Editing a nanobody against a Flavobacteriales acyl carrier protein

The target was acyl carrier protein from Flavobacteriales: MKEKIIQIMAEVFEMPINDFPVEISQDSIENWDSLRHLNLIVELEETFNKSFNPEDIAEMTSLEKIMDFLSN

The starting nanobody, numbered sequentially along its chain, was: EVQLVESGGGLVQPGGSLRLSCAASGFTSDIYIDSWVRQAPGKGLEWVSYIFSNGGRTNYADSVKGRFTISRDNSKNTLYLQMNSLRAEDTASYYCARYHLLDPDSNVWGQGTLVTVSS

This is the structural model for those sequences.
Amino acid sequence: MKEKIIQIMAEVFEMPINDFPVEISQDSIENWDSLRHLNLIVELEETFNKSFNPEDIAEMTSLEKIMDFLSN
Amino acid sequence: EVQLVESGGGLVQPGGSLRLSCAASGFTSDIYIDSWVRQAPGKGLEWVSYIFSNGGRTNYADSVKGRFTISRDNSKNTLYLQMNSLRAEDTASYYCARYHLLDPDSNVWGQGTLVTVSS
């Protein structure tokens, strides 16, 4: 799960995986804007066959939070 | 400042249909998510549907898939929820909400419109 999420993030943010900081979040990823966020959500919903609550979408701002939402 | 006003609620029999409207006033320059959220009497909030402001995606809670359709009319700055095949469990106050991504303090909610499904 974690490795797949990071792979999706690398594609959406157009970043090499090696450039990701230890703590991956909206605060640590410079180009994590609204458009990239929505593209990330689309890929996550399709990859994991999930339908996210819009309130949760707005809170999915770090790798840790994304993993928590996907584990439920 | 964005304001959202819902309308179209009322009493309808099981199996019937209703169309809810959510008129937005004001302008949002960033990308956002419009959604419908409902609250049945004595229950918590339940997400119903969302639509991206850029047209990239719509989605639905499992409880309404195949029966409800979310849409937008950009020329009227209005969000819609077409509700078909209504059931007693759809009885709730229906709210529209606009989520401004990456700034949840700027999210906006309407006042709600009551939908009652009863014979």

All structures here were modeled, so every effect on binding is a prediction rather than a measurement.

The first candidate combined Asp30Val in CDR1 with Asn59Gln in CDR2, and its predicted affinity was lower than that of the starting design, which served as the template. Gln59 kept the hydrogen bonds to target Glu45 and Ser51, whereas Val30 could not replace the aspartate's bond to target Ser34. New packing of binder Ile31 against target Ser34 and binder Leu102 against target Trp32 apparently did not compensate, though either edit could have caused the drop.

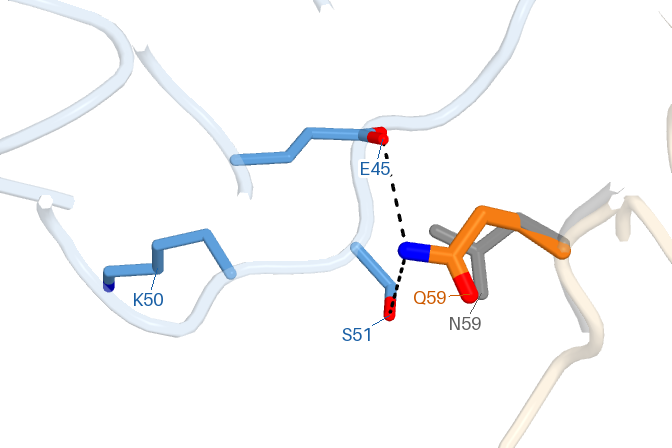
Asn59Gln beside target Glu45, Lys50 and Ser51, with the old side chain in gray, the new one in orange and target residues in blue. Here and below, any dashes link polar atoms that lie close in one sampled model; only those that persist from model to model count as bonds in the text.

Tyr99Leu, in CDR3, underperformed the template in silico. The tyrosine had rested against Pro54 and Glu55 in a target helix, and with leucine the complex could not be modeled reliably. A branched aliphatic side chain may be a poor substitute for a flat ring against proline.

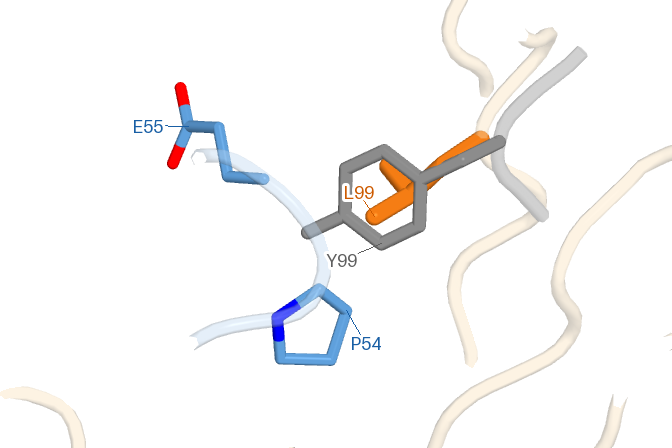
Tyr99Leu with target Pro54 and Glu55.

Pairing Phe52Tyr in CDR2 with Leu101Phe in CDR3 gave a much lower predicted affinity. Binder Phe52 had covered target Leu38 and Val42, while Leu101 lay against target Ser34, His37 and Leu38. No dependable binding mode emerged. Both edits added bulk around target Leu38, so crowding was plausible, but their effects could not be separated.

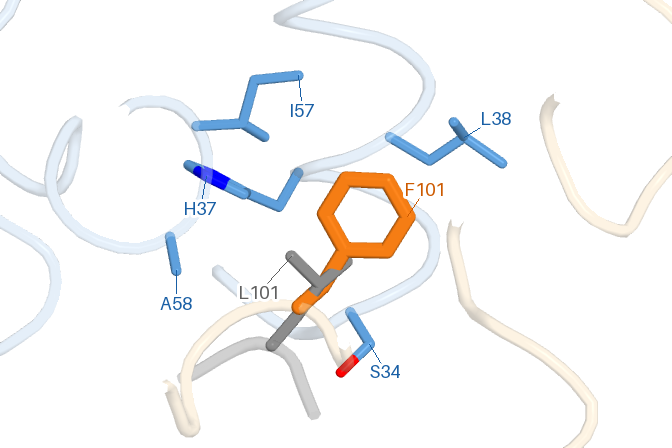
Leu101Phe with target Ser34, His37, Leu38, Ile57 and Ala58.

The candidate carrying Leu101His alone was expected to be a weaker binder. Histidine still reached target Ser34 and His37 but lost the contact with Leu38. This suggested that the nonpolar contact between the leucines mattered, and that a polar ring could not supply it.

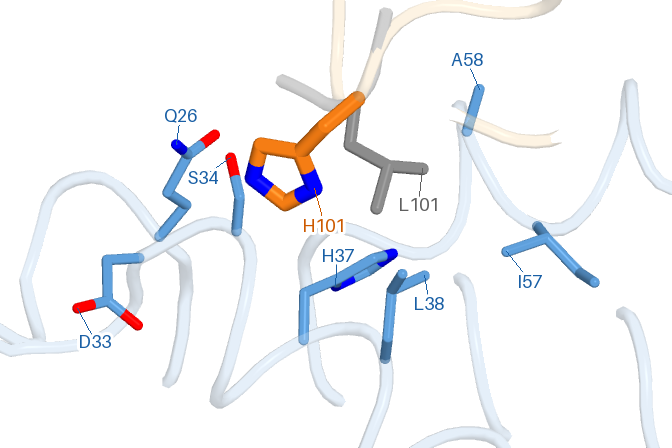
Leu101His amid target residues including Ser34, His37 and Leu38.

Ile33Tyr in CDR1 together with Asn59Trp underperformed the template by a wide margin in silico. Ile33 had bridged target Leu38 and Ile57, and Asn59 had hydrogen-bonded to target Glu45 and Ser51. With large aromatics at both sites the nanobody's placement became uncertain, perhaps because at least one lacked room.

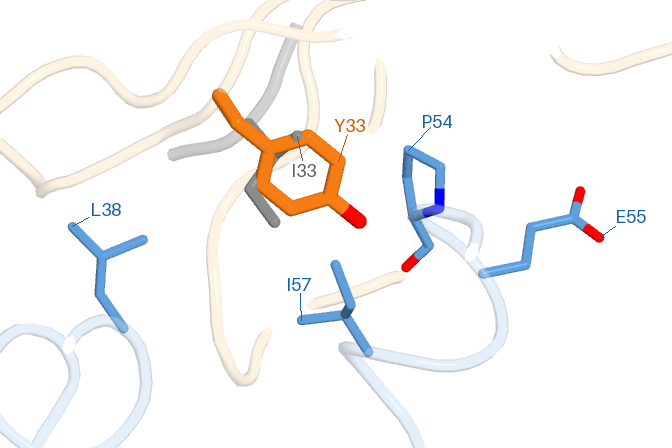
Ile33Tyr with target Leu38, Pro54, Glu55 and Ile57.

With Tyr99Asn and Leu102Glu, both in CDR3, predicted affinity was lower. The small Asn99 only grazed target Pro54 and Glu55. Glu102 gave up the leucine's packing against target Gln26, Asp33 and His37 and instead hydrogen-bonded to target Ser34, which lost its bond to binder Asp30. Binder Ile31 and Ile33 picked up packing, but seemingly too little to replace what CDR3 had surrendered.

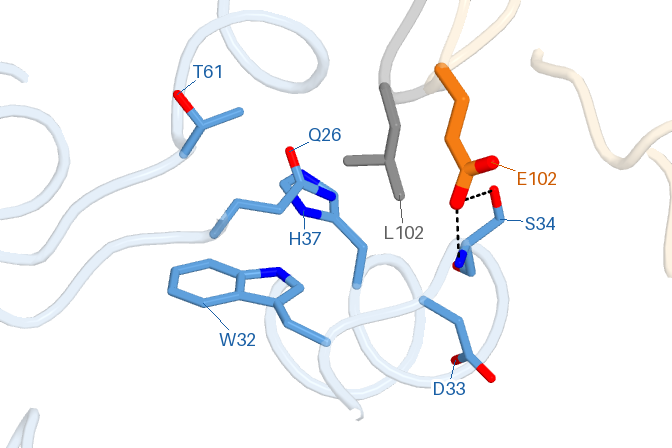
Leu102Glu amid target residues including Gln26, Asp33, Ser34 and His37.

Asp30Tyr was expected to make the nanobody a weaker binder. The hydrogen bond to target Ser34 disappeared, and the tyrosine found no lasting partner. Valine had behaved similarly, suggesting that a short polar side chain suited this spot better.

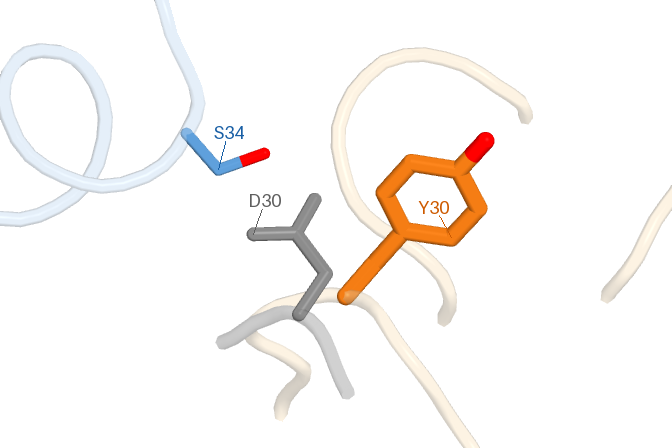
Asp30Tyr with target Ser34.

Ser35Ile, in CDR1, lowered the predicted affinity. The serine had sat against target Pro54, and the edited nanobody could not be placed with confidence. Although isoleucine offers proline more nonpolar surface, the space may have admitted only a small residue.

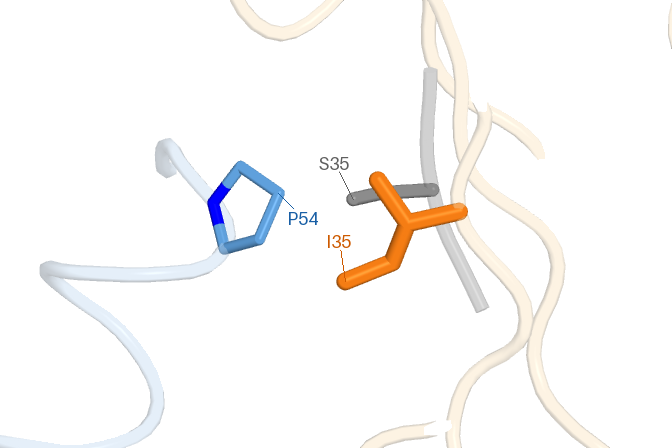
Ser35Ile with target Pro54.

The Tyr99Trp candidate underperformed in silico. Tyrosine's packing against target Pro54 and Glu55 gave way to an ill-defined complex. Aromatic character alone therefore seemed insufficient, and the size of the ring probably mattered too.

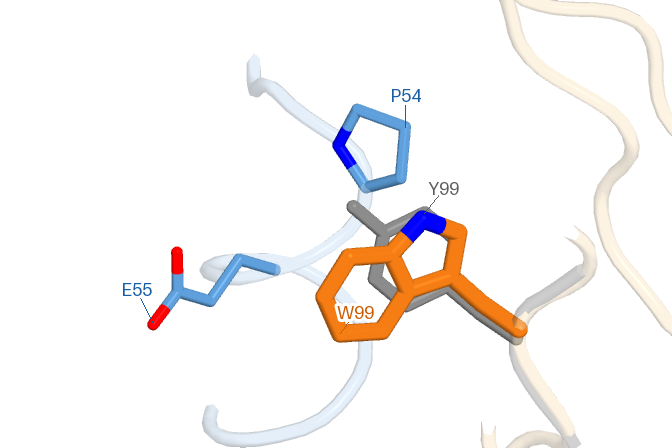
Tyr99Trp with target Pro54 and Glu55.

A candidate with Ser35Asn and Leu101Phe was expected to be a far weaker binder. The edits enlarged side chains that had fitted against target Pro54 and against target Ser34, His37 and Leu38, respectively, and no reliable arrangement was found. Leu101Phe had now figured in two large drops, which cast suspicion on it without isolating it.

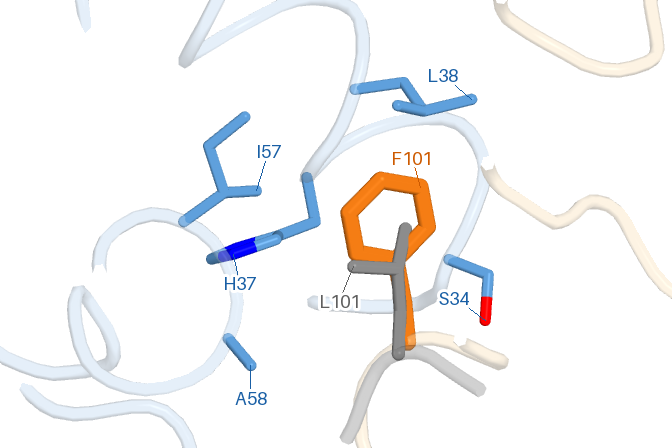
Leu101Phe near target Ser34, His37, Leu38, Ile57 and Ala58.

Tyr50Phe and Arg57Lys, both in CDR2, sharply lowered the predicted affinity. Tyr50 had hydrogen-bonded to target Glu45 while lying against Pro54 and Ile57, and Arg57 had formed salt bridges with target Glu45 and Glu46. The new complex was too uncertain to interpret. Still, phenylalanine lacks the hydroxyl and lysine lacks arginine's broad guanidinium group, so either conservative edit could have disturbed the network around Glu45.

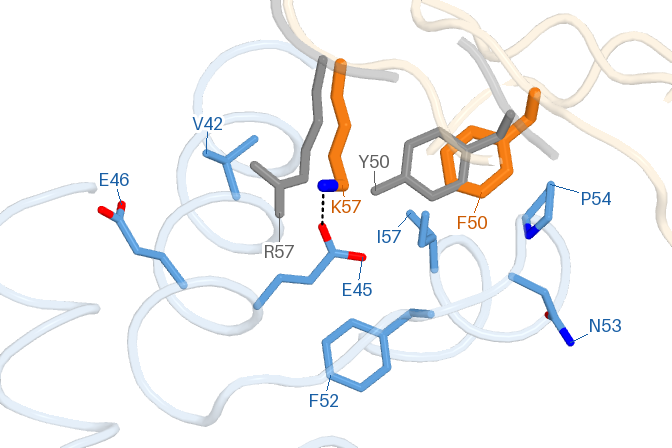
Tyr50Phe and Arg57Lys amid target residues including Glu45, Glu46, Pro54 and Ile57.

Asp103Gly, in CDR3, outperformed the template in silico. Neither residue made steady contact with the target, and the differences appeared elsewhere. Binder Ile31, Phe52 and Leu102 gained packing against target Ser34, Ile41 and Trp32, respectively, while target Ser34 lost its hydrogen bond to Asp30 and its contact with Leu101. Glycine may have let the loop settle differently, or removing a negative charge may have helped near an acidic target, but the contacts did not establish a cause. This candidate became the template.

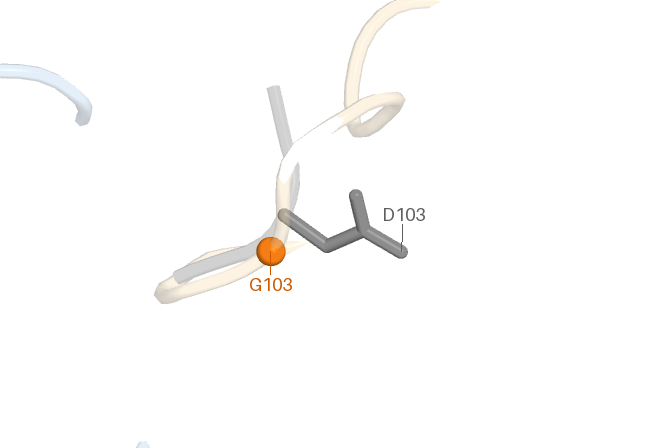
Asp103Gly, with no target residue near enough to be drawn.

Adding Asn54Leu in CDR2 and Tyr99Phe to the new template gave a much lower predicted affinity. Asn54 had only brushed target Leu35 and Leu38, whereas Tyr99 had lain against target Pro54 and Glu55. Without a trustworthy model of the edited complex, the contacts could not show which edit was responsible.

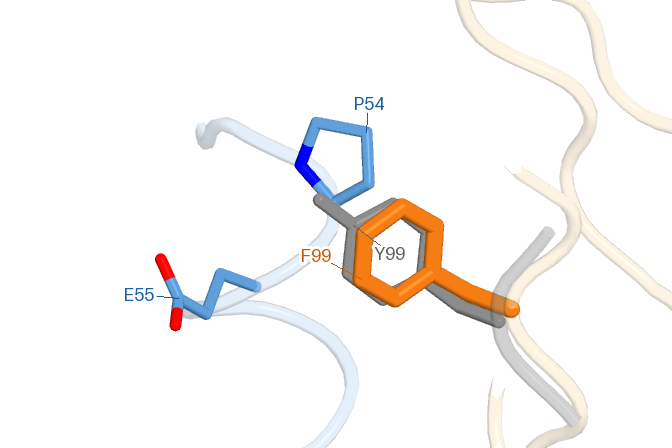
Tyr99Phe with target Pro54 and Glu55.

Tyr50His with Asn59Tyr heavily underperformed the template in silico. Both original residues had hydrogen-bonded to target Glu45, and Asn59 also to target Ser51. Their replacements can form hydrogen bonds too, yet no clear binding mode remained, suggesting that this polar patch depended on precise reach and geometry.

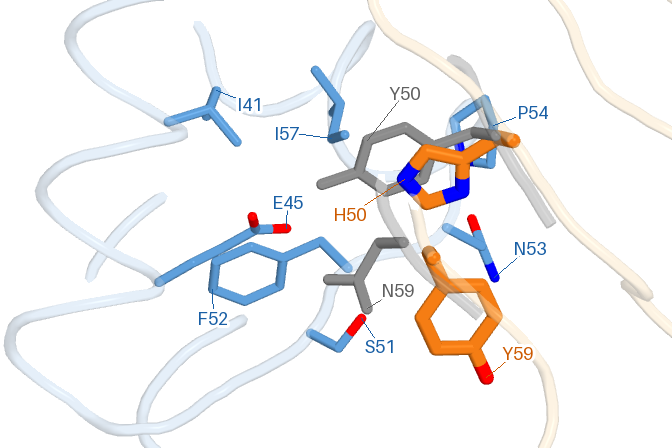
Tyr50His and Asn59Tyr amid target residues including Glu45, Ser51, Pro54 and Ile57.

Leu101His, now on the template containing Gly103, was expected to give a far weaker binder. Here the leucine had touched target His37, Leu38 and Ala58, and histidine left the nanobody without a convincing position. The result pointed the same way as before, again implying a preference for an aliphatic side chain.

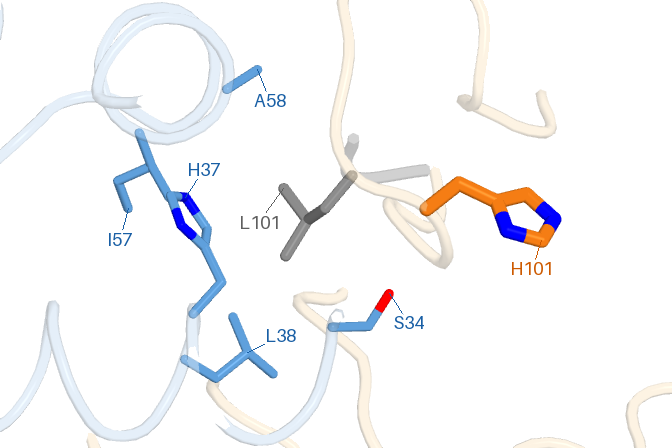
Leu101His with target Ser34, His37, Leu38, Ile57 and Ala58.

For Arg57Leu, predicted affinity was lower. Leucine preserved the packing against target Val42 but forfeited the salt bridges to Glu45 and Glu46. Nearby, target Phe52 gained a backbone hydrogen bond with binder Tyr50 and lost contact with framework Trp47, while the binder's own Phe52 reached target Ile57. The missing charge pairing was the likeliest cost.

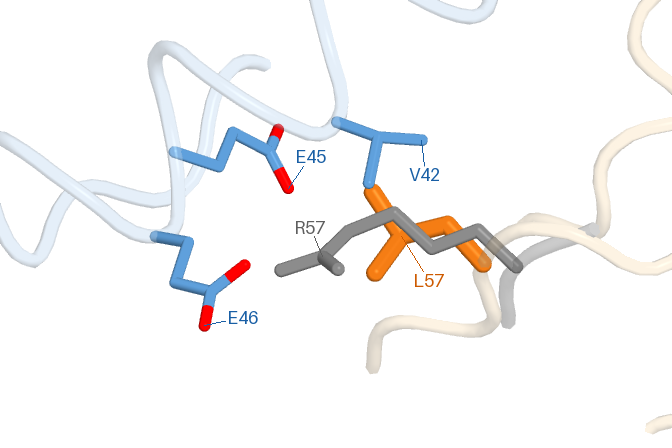
Arg57Leu with target Val42, Glu45 and Glu46.

Ile31Leu in CDR1 together with Tyr99Phe gave a much higher predicted affinity, and both edits were carried into the template. Leu31 touched target Ser34, Leu35 and Leu38 just as isoleucine had, and Phe99 stayed against target Pro54 and Glu55. Target Ser34 regained its hydrogen bond to Asp30 and its contact with Leu101, while binder Phe52 lost target Val42 and Leu101 lost target His37. These exchanges did not obviously explain so large a gain, although a closer fit to the same surfaces might. Neither edit could be credited alone, but phenylalanine was evidently acceptable at position 99, making Asn54Leu more suspect in the earlier pair.

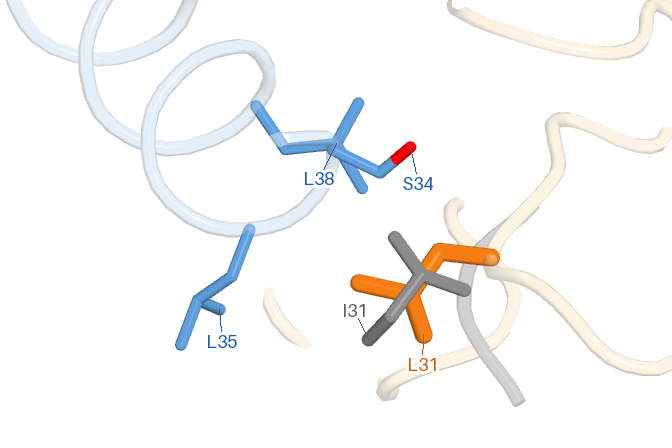
Ile31Leu with target Ser34, Leu35 and Leu38.

Against this template, Phe52Trp with Phe99Asn underperformed severely in silico. Binder Phe52 had rested on target Leu38 and Ile41, and Phe99 on target Pro54 and Glu55. The edited complex was poorly defined, possibly through crowding at the first site, loss of the ring at the second, or both.

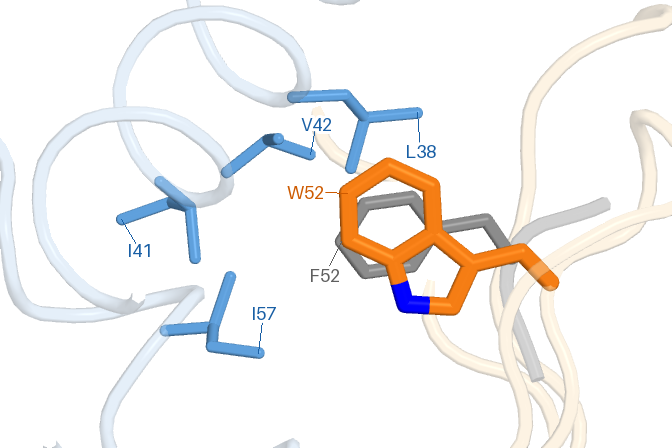
Phe52Trp with target Leu38, Ile41, Val42 and Ile57.

The Asn54Asp candidate was expected to be a much weaker binder. Asparagine had merely skimmed target Leu35 and Leu38, yet its similarly sized replacement yielded no reliable complex. Such light contact hardly explained the result. A charge beside those leucines could be costly, but since leucine had also appeared here in an unfavorable pair, asparagine may instead have supported the shape of CDR2.

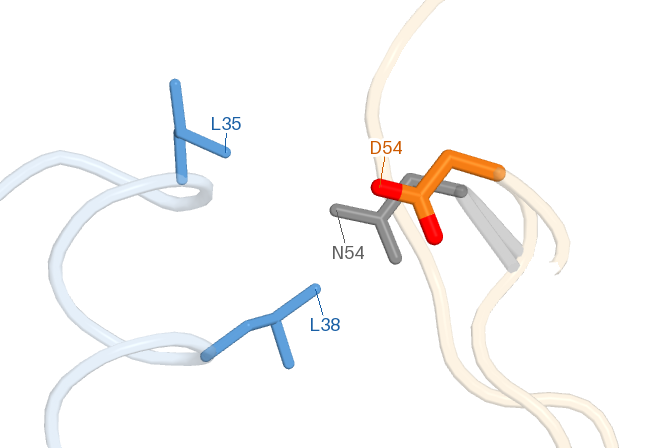
Asn54Asp with target Leu35 and Leu38.

The best design overall carried Ile31Leu, Tyr99Phe and Asp103Gly. Its interface was modeled with confidence, and its predicted affinity was far higher than that of the starting nanobody.

Its sequence was: EVQLVESGGGLVQPGGSLRLSCAASGFTSDLYIDSWVRQAPGKGLEWVSYIFSNGGRTNYADSVKGRFTISRDNSKNTLYLQMNSLRAEDTASYYCARFHLLGPDSNVWGQGTLVTVSS

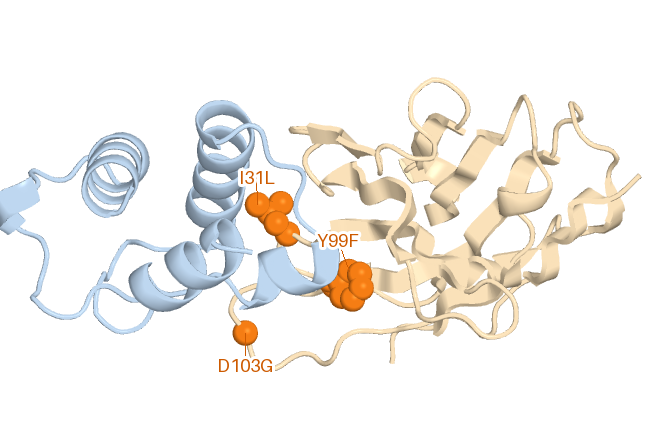
The whole final complex, with the target in pale blue, the binder in pale orange and the side chains that differ from the start as orange spheres.

Taken together, the predictions favored moderately sized nonpolar side chains over the target's helical surface around Leu38: leucine at binder positions 31 and 101, isoleucine at 33 and phenylalanine at 52, with Leu102 extending to target Trp32 and His37. Around target Pro54 they favored a single six-membered aromatic ring at 99 and a small serine at 35, alongside the unedited framework Trp47. The target's acidic patch at Glu45 and Glu46 was best served by a positive Arg57, with Tyr50 and Asn59 hydrogen-bonding to Glu45. At the margins, the preferred binder residues were Asp30 near target Ser34, a neutral Asn54 and glycine at 103.

Single edits argued against histidine at 101, leucine or tryptophan at 99, isoleucine at 35, tyrosine at 30, aspartate at 54 and leucine in place of the charge at 57. Paired edits argued, less directly, against larger aromatics at 33, 52, 59 and 101 and against replacing Tyr50. Overall, the predictions favored keeping the polar network around target Glu45 intact and refining the shape of the nonpolar contacts without adding bulk.